The surface this nanobody covers belongs to a non-specific lipid-transfer protein from the plant order Lamiales. It is built from helices and their neighboring loops, where exposed leucine, valine, isoleucine and proline side chains sit beside a glutamate and a short stretch of accessible backbone.

Target sequence: MAGCSTVRCFWALVLMGLVALGPQVWAEIQCNDAVSQVLPCEAYLLSGEAQPNAACCAAVQSLDKMAMSSTGDRRAICQCFKGIASSLPLNLDKAQRLPNLCHVTINIKIDPNVNCDRI

Starting nanobody: EVQLVESGGGLVQPGGSLTLSCAASGSISSIYHMAWYRQAPGKKRELVAGIFSNGSLWYMDSVKGRFTISRDNAKNSVYLQMNSLRAEDTAVYYCAALKISDTGPVHYWGQGTLVTVSS

The structures here are computed rather than measured, so read every effect on binding as a prediction. Residues are numbered sequentially along each chain, not by an antibody scheme.

In the starting design, the binder's CDR1 places Tyr32 against target Val35, Leu39 and Glu42. CDR2 brings Phe52 to target Leu46 and Leu88, while CDR3 runs along target Gln30 to Asn32 and reaches across to Gly83, Ile84 and Ser87. Each variant is made from, and compared with, the best sequence so far, which we call the working design.

Consider W58V, which is predicted to worsen binding. Trp58 in CDR2 rests against target Pro89, a common pairing of a flat aromatic face with a proline ring. With valine, the binder has no reliable modeled position, perhaps because the short side chain cannot cover that ring.

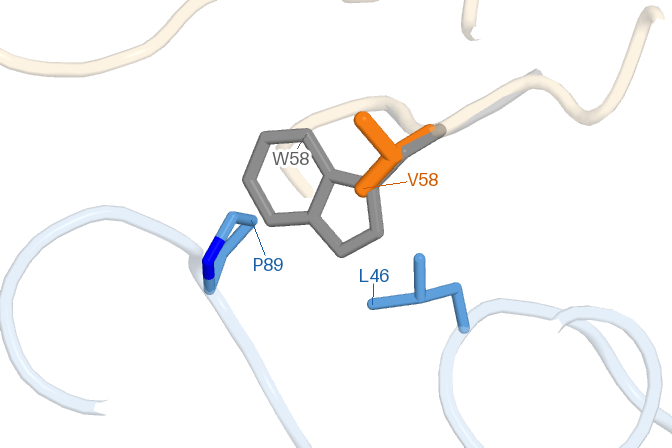
W58V, overlaid on the earlier pose, with the old side chain in gray, the new one in orange, and target Leu46 and Pro89 in blue. Here and below, any dashes link polar atoms that lie close in one sampled model; the text follows the consensus of the predictions, so the two can differ.

The G104M variant looks like a worse binder than the working design in the prediction. Gly104 in CDR3 only grazes target Cys31. Methionine leaves the complex uncertain, so the loop may need glycine's small size or backbone freedom here.

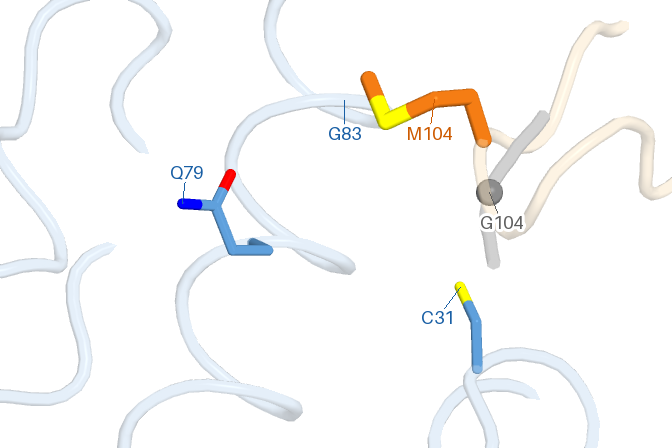
G104M with target Cys31, Gln79 and Gly83.

Relative to the working design, I100V makes the computed interaction weaker. Ile100 in CDR3 nestles against target Cys31, Asn32 and Val35. Valine is just one carbon smaller, yet no dependable binding arrangement emerges, suggesting that isoleucine's extra reach matters.

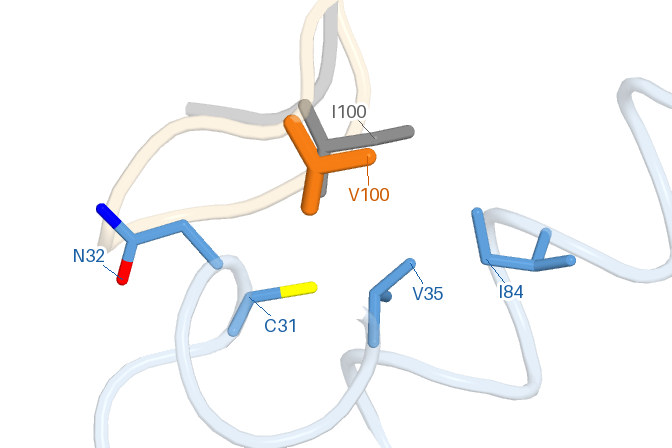
I100V with target Cys31, Asn32, Val35 and Ile84.

The predicted interface for P105Q is likely worse than that of the working design. Pro105 in CDR3 lies on the target helix at Gly83, Ile84 and Ser87. The variant cannot be placed with confidence, but flexible, polar glutamine plausibly sacrifices both a compact fit and loop rigidity.

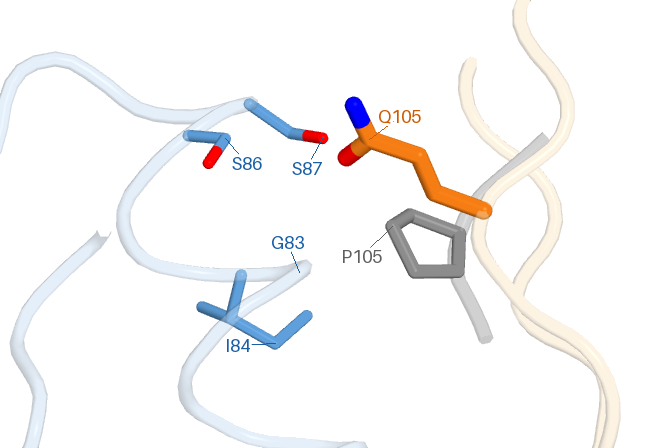
P105Q, overlaid on the earlier pose, with target Gly83, Ile84, Ser86 and Ser87.

D102A improves predicted binding. Like aspartate, alanine at this CDR3 position touches target Gln30 and makes a backbone hydrogen bond to Cys31, so the carboxylate seems dispensable. Removing it may avoid the cost of drawing a charge out of water. Elsewhere, binder Tyr32 trades target Val35 for Leu88, and binder Leu98 picks up target Ser87. D102A joins the working design.

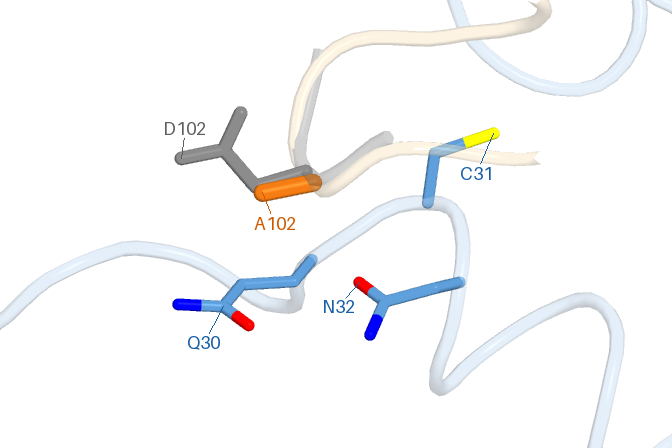
D102A with target Gln30, Cys31 and Asn32.

Consider P105L, which is expected to worsen binding sharply. Leucine keeps this CDR3 position hydrophobic, but proline's seat on target Gly83, Ile84 and Ser87 gives way to an uncertain complex. The ring's shape or its restraint of the backbone probably matters more than greasiness alone.

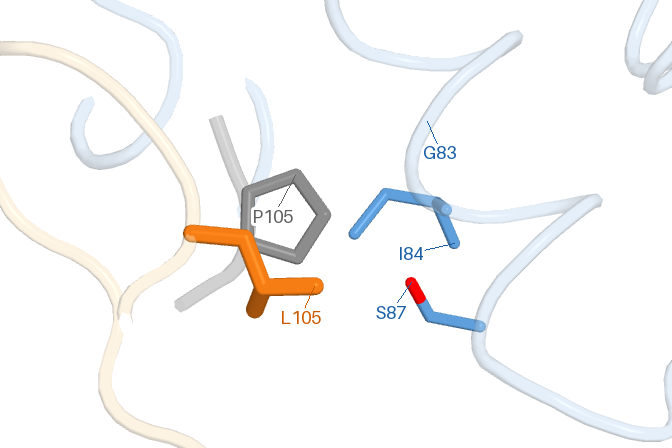
P105L, overlaid on the earlier pose, with target Gly83, Ile84 and Ser87.

As modeled, the W58V+S101W variant looks like a far worse binder than the working design. It removes the tryptophan on target Pro89 and adds one in CDR3, where Ser101 bonds backbone to backbone with target Asn32. No convincing placement results. W58V is already unfavorable alone, in an earlier background, so the share owed to S101W is unclear.

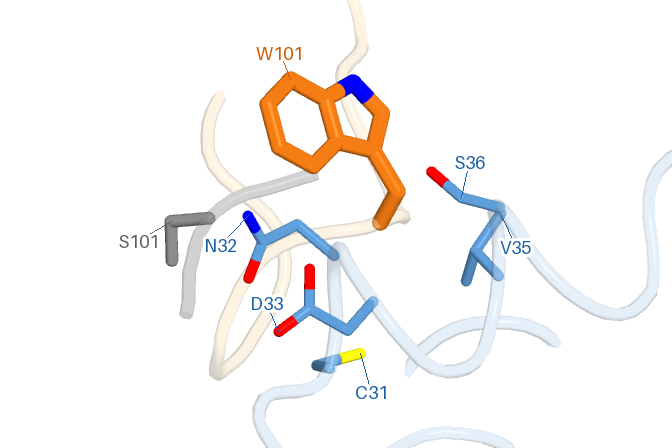
S101W, overlaid on the earlier pose, with target Cys31, Asn32, Asp33, Val35 and Ser36.

Relative to the working design, G104W makes the predicted interaction much weaker. The largest side chain replaces a glycine that merely brushes target Cys31, and the binder finds no settled orientation. Crowding is a reasonable guess, as with methionine.

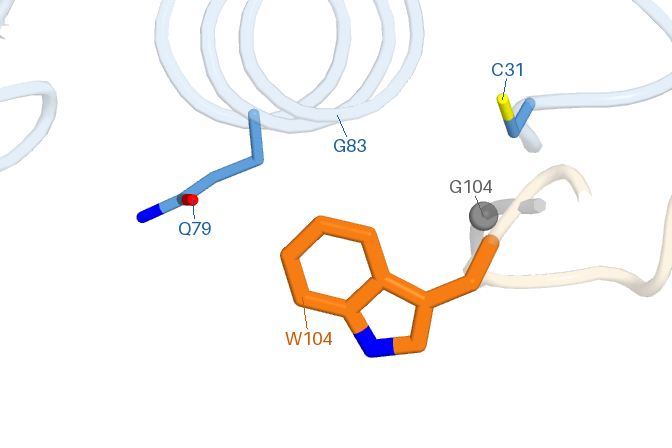
G104W with target Cys31, Gln79 and Gly83.

The computed interface for Y32N+P105T is likely far worse than the working design's. Binder Tyr32 hydrogen-bonds to target Glu42 and leans on Leu88, while binder Pro105 covers the helix around target Ile84. Replacing both rings with small polar groups leaves no trustworthy structure, and the two effects cannot be separated.

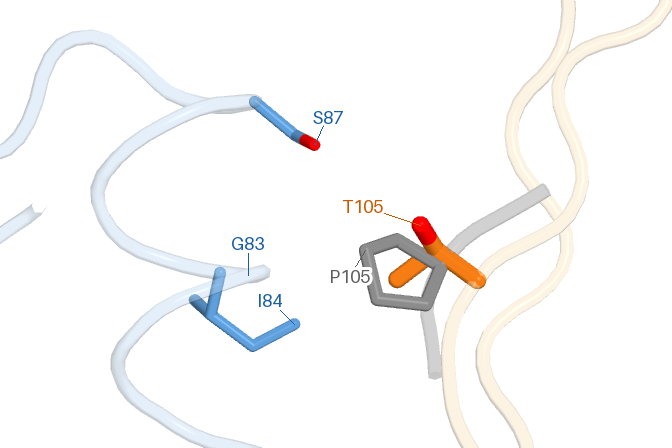
P105T, overlaid on the earlier pose, with target Gly83, Ile84 and Ser87.

G104S weakens predicted binding. Serine skims target Cys31 just as glycine does. Binder Tyr32 regains target Val35 and Leu39, while binder Pro105 loses target Ser87, a mixed picture that does not explain the result. Since even a small side chain is unfavorable, glycine's backbone freedom may be what CDR3 needs.

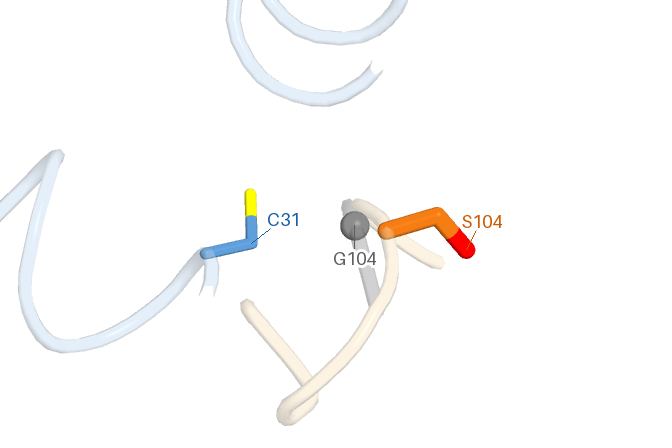
G104S with target Cys31.

Consider Y32E, which is computed to worsen binding. The CDR1 tyrosine's hydrogen bond to target Glu42 and its contact with Leu88 disappear, and glutamate makes no lasting contact in return. An acid seems a poor match for a patch made of another acid and hydrophobic side chains.

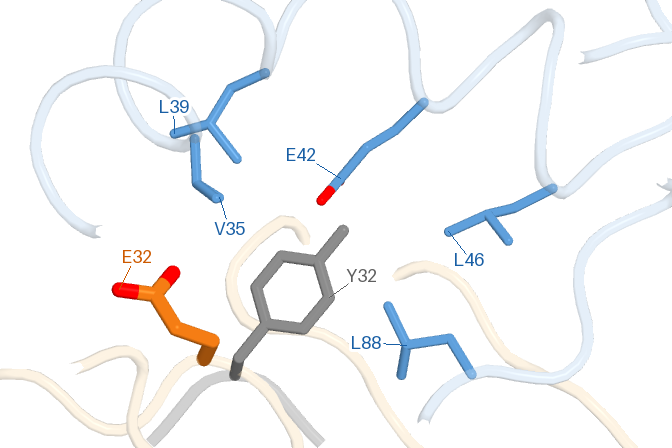
Y32E with target Val35, Leu39, Glu42, Leu46 and Leu88.

The N54D variant is predicted to be a worse binder than the working design. Asn54 in CDR2 hydrogen-bonds to target Glu42. Aspartate has nearly the same shape but puts a negative charge beside that glutamate, probably turning attraction into repulsion.

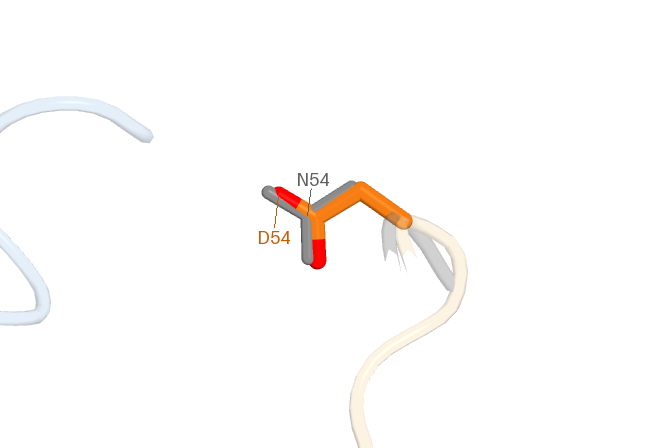
N54D, with the old binder overlaid on the new pose and no target residue near enough to draw.

Relative to the working design, Y32N+S53K makes the modeled interaction much weaker. Binder Tyr32 engages target Glu42 and Leu88, whereas Ser53 in CDR2 scarcely reaches Glu42. Lysine could in principle pair with that glutamate, but the complex is too uncertain to show it. Losing the tyrosine is a plausible cause, though it is not isolated here.

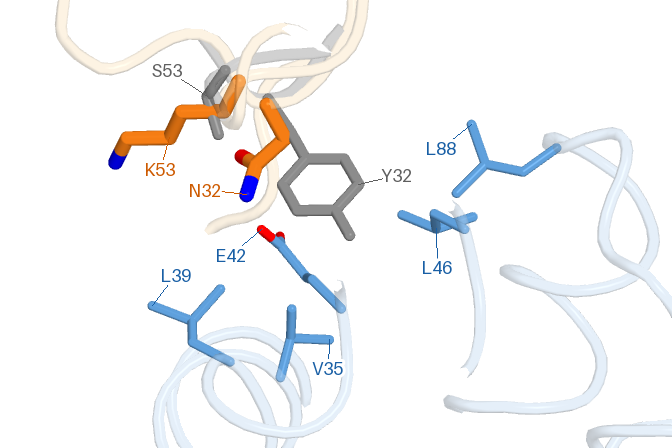
Y32N+S53K, overlaid on the earlier pose, with target Val35, Leu39, Glu42, Leu46 and Leu88.

S56L+S101T greatly improves predicted binding. In CDR2, position 56 exchanges a hydrogen bond to target Ser47 for hydrophobic contact with Leu46. In CDR3, Thr101 keeps the backbone bond to target Asn32, and binder Tyr32 recovers target Val35. Leucine may bury more nonpolar surface while branched threonine steadies the loop, but neither can take sole credit. Both enter the working design.

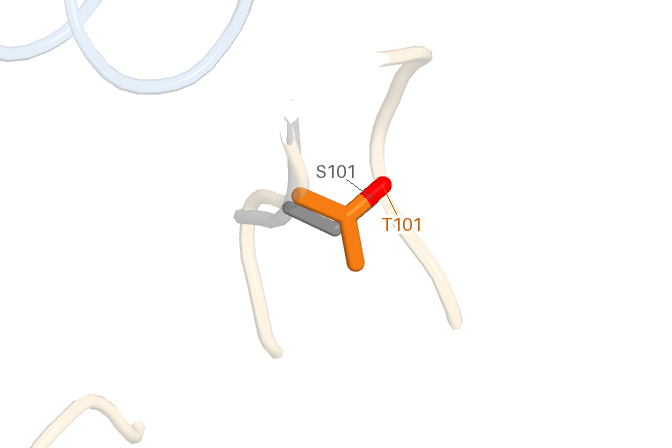
S101T, with no target residue near enough to draw.

Consider A102S+H107D, which is predicted to worsen binding severely. The binder adopts a different pose. In CDR3, position 102 leaves target Gln30 and Cys31 for glancing contact with Pro40, Asn53 and Ala55, and position 107 loses target Ser87. Together, the mutations appear to undermine the loop's original placement.

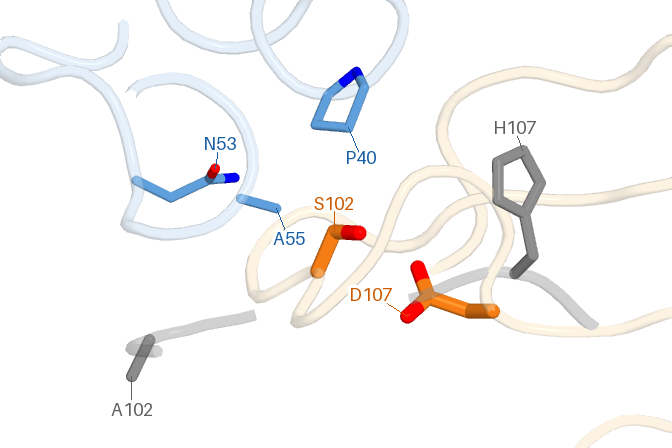
A102S+H107D, with the old binder overlaid on the new pose, beside target Pro40, Asn53 and Ala55.

The H107D variant on its own looks like a worse binder in the prediction. Binder His107 rests against target Ser87, and aspartate hydrogen-bonds to it instead. That bond may not repay the cost of bringing a negative charge to the interface.

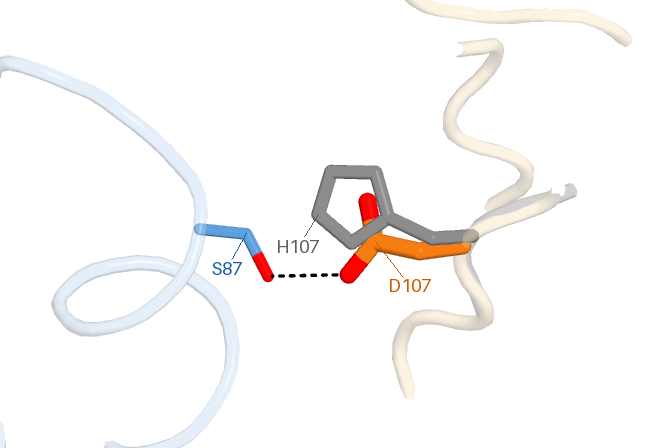
H107D with target Ser87.

Relative to the working design, N54S makes the predicted interaction stronger. Both CDR2 side chains hydrogen-bond to target Glu42, so the contacts alone do not explain the gain. Serine may make the bond with less bulk or better geometry. N54S is carried forward.

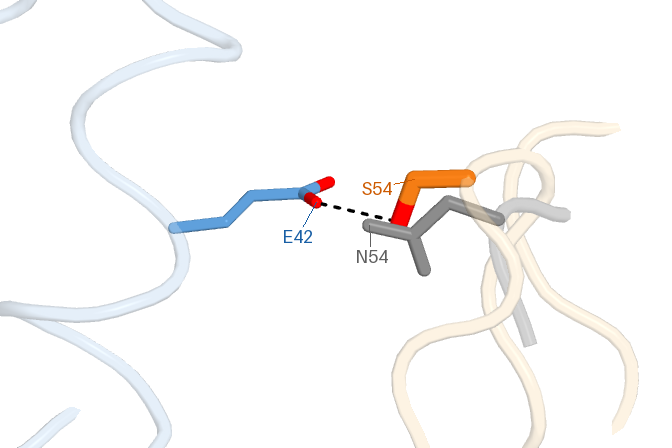
N54S with target Glu42.

The modeled interface for W58Y+V106L is likely worse than that of the working design. Binder Tyr58 still lies on target Pro89, neither residue at CDR3 position 106 holds a steady contact, and binder Pro105 regains target Ser87. The cost could come from the smaller aromatic ring or from an indirect effect on CDR3, and the contacts do not settle which.

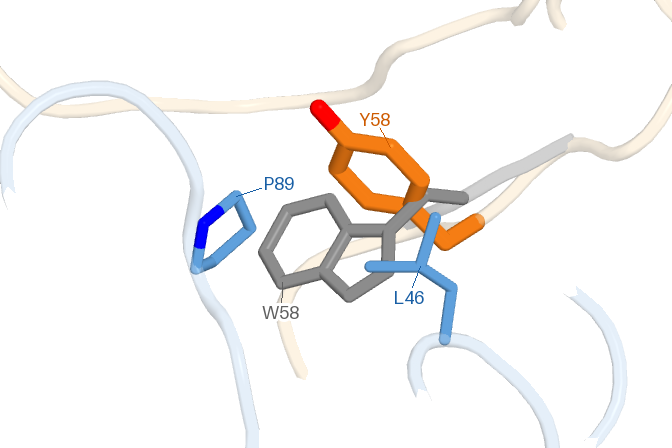
W58Y with target Leu46 and Pro89.

H107Q has essentially no effect on predicted binding. Glutamine gives up the binder histidine's contact with target Ser87, so that contact seems to contribute little. This supports charge as the reason for aspartate's penalty. The working design keeps histidine.

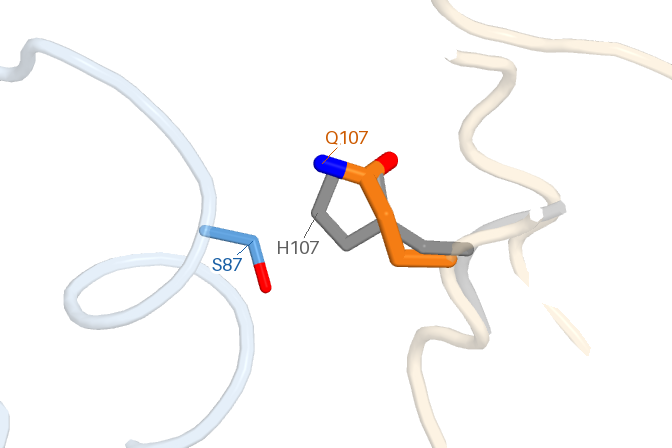
H107Q with target Ser87.

The best design overall carries N54S+S56L+S101T+A102 in its loops, the alanine coming from D102A. It is predicted to bind far better than the start, with a confidently modeled interface.

Final nanobody: EVQLVESGGGLVQPGGSLTLSCAASGSISSIYHMAWYRQAPGKKRELVAGIFSSGLLWYMDSVKGRFTISRDNAKNSVYLQMNSLRAEDTAVYYCAALKITATGPVHYWGQGTLVTVSS

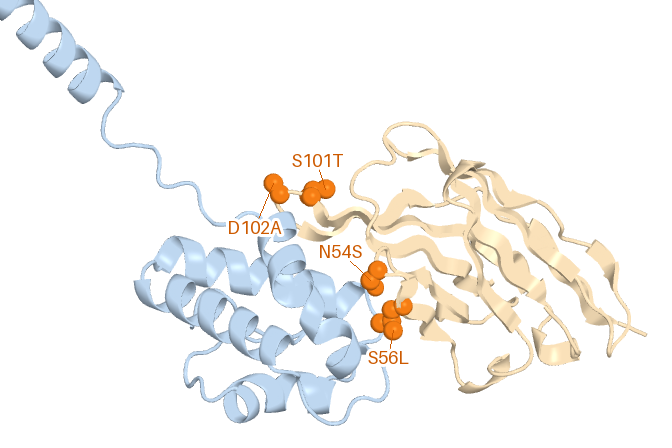
The final complex, with the target in pale blue, the binder in pale orange and the side chains changed from the start as orange spheres.

For this target, the predictions favor broad nonpolar cover of Leu46, Leu88 and Pro89, supplied by binder residues including Phe52, Leu56, Trp58 and Leu98, although Leu56 is only tested together with Thr101. Around target Glu42 they favor neutral hydrogen-bond donors: tyrosine at binder position 32, whose ring also meets the hydrophobic patch, and a small serine at 54.

In CDR3, they favor isoleucine at 100, backbone pairing of Thr101 and Ala102 with target Asn32 and Cys31, glycine at 104 and proline at 105. They argue against shrinking binder residues 58 or 100, adding a side chain at 104, replacing the proline, or placing an acid at 32, 54, 102 or 107.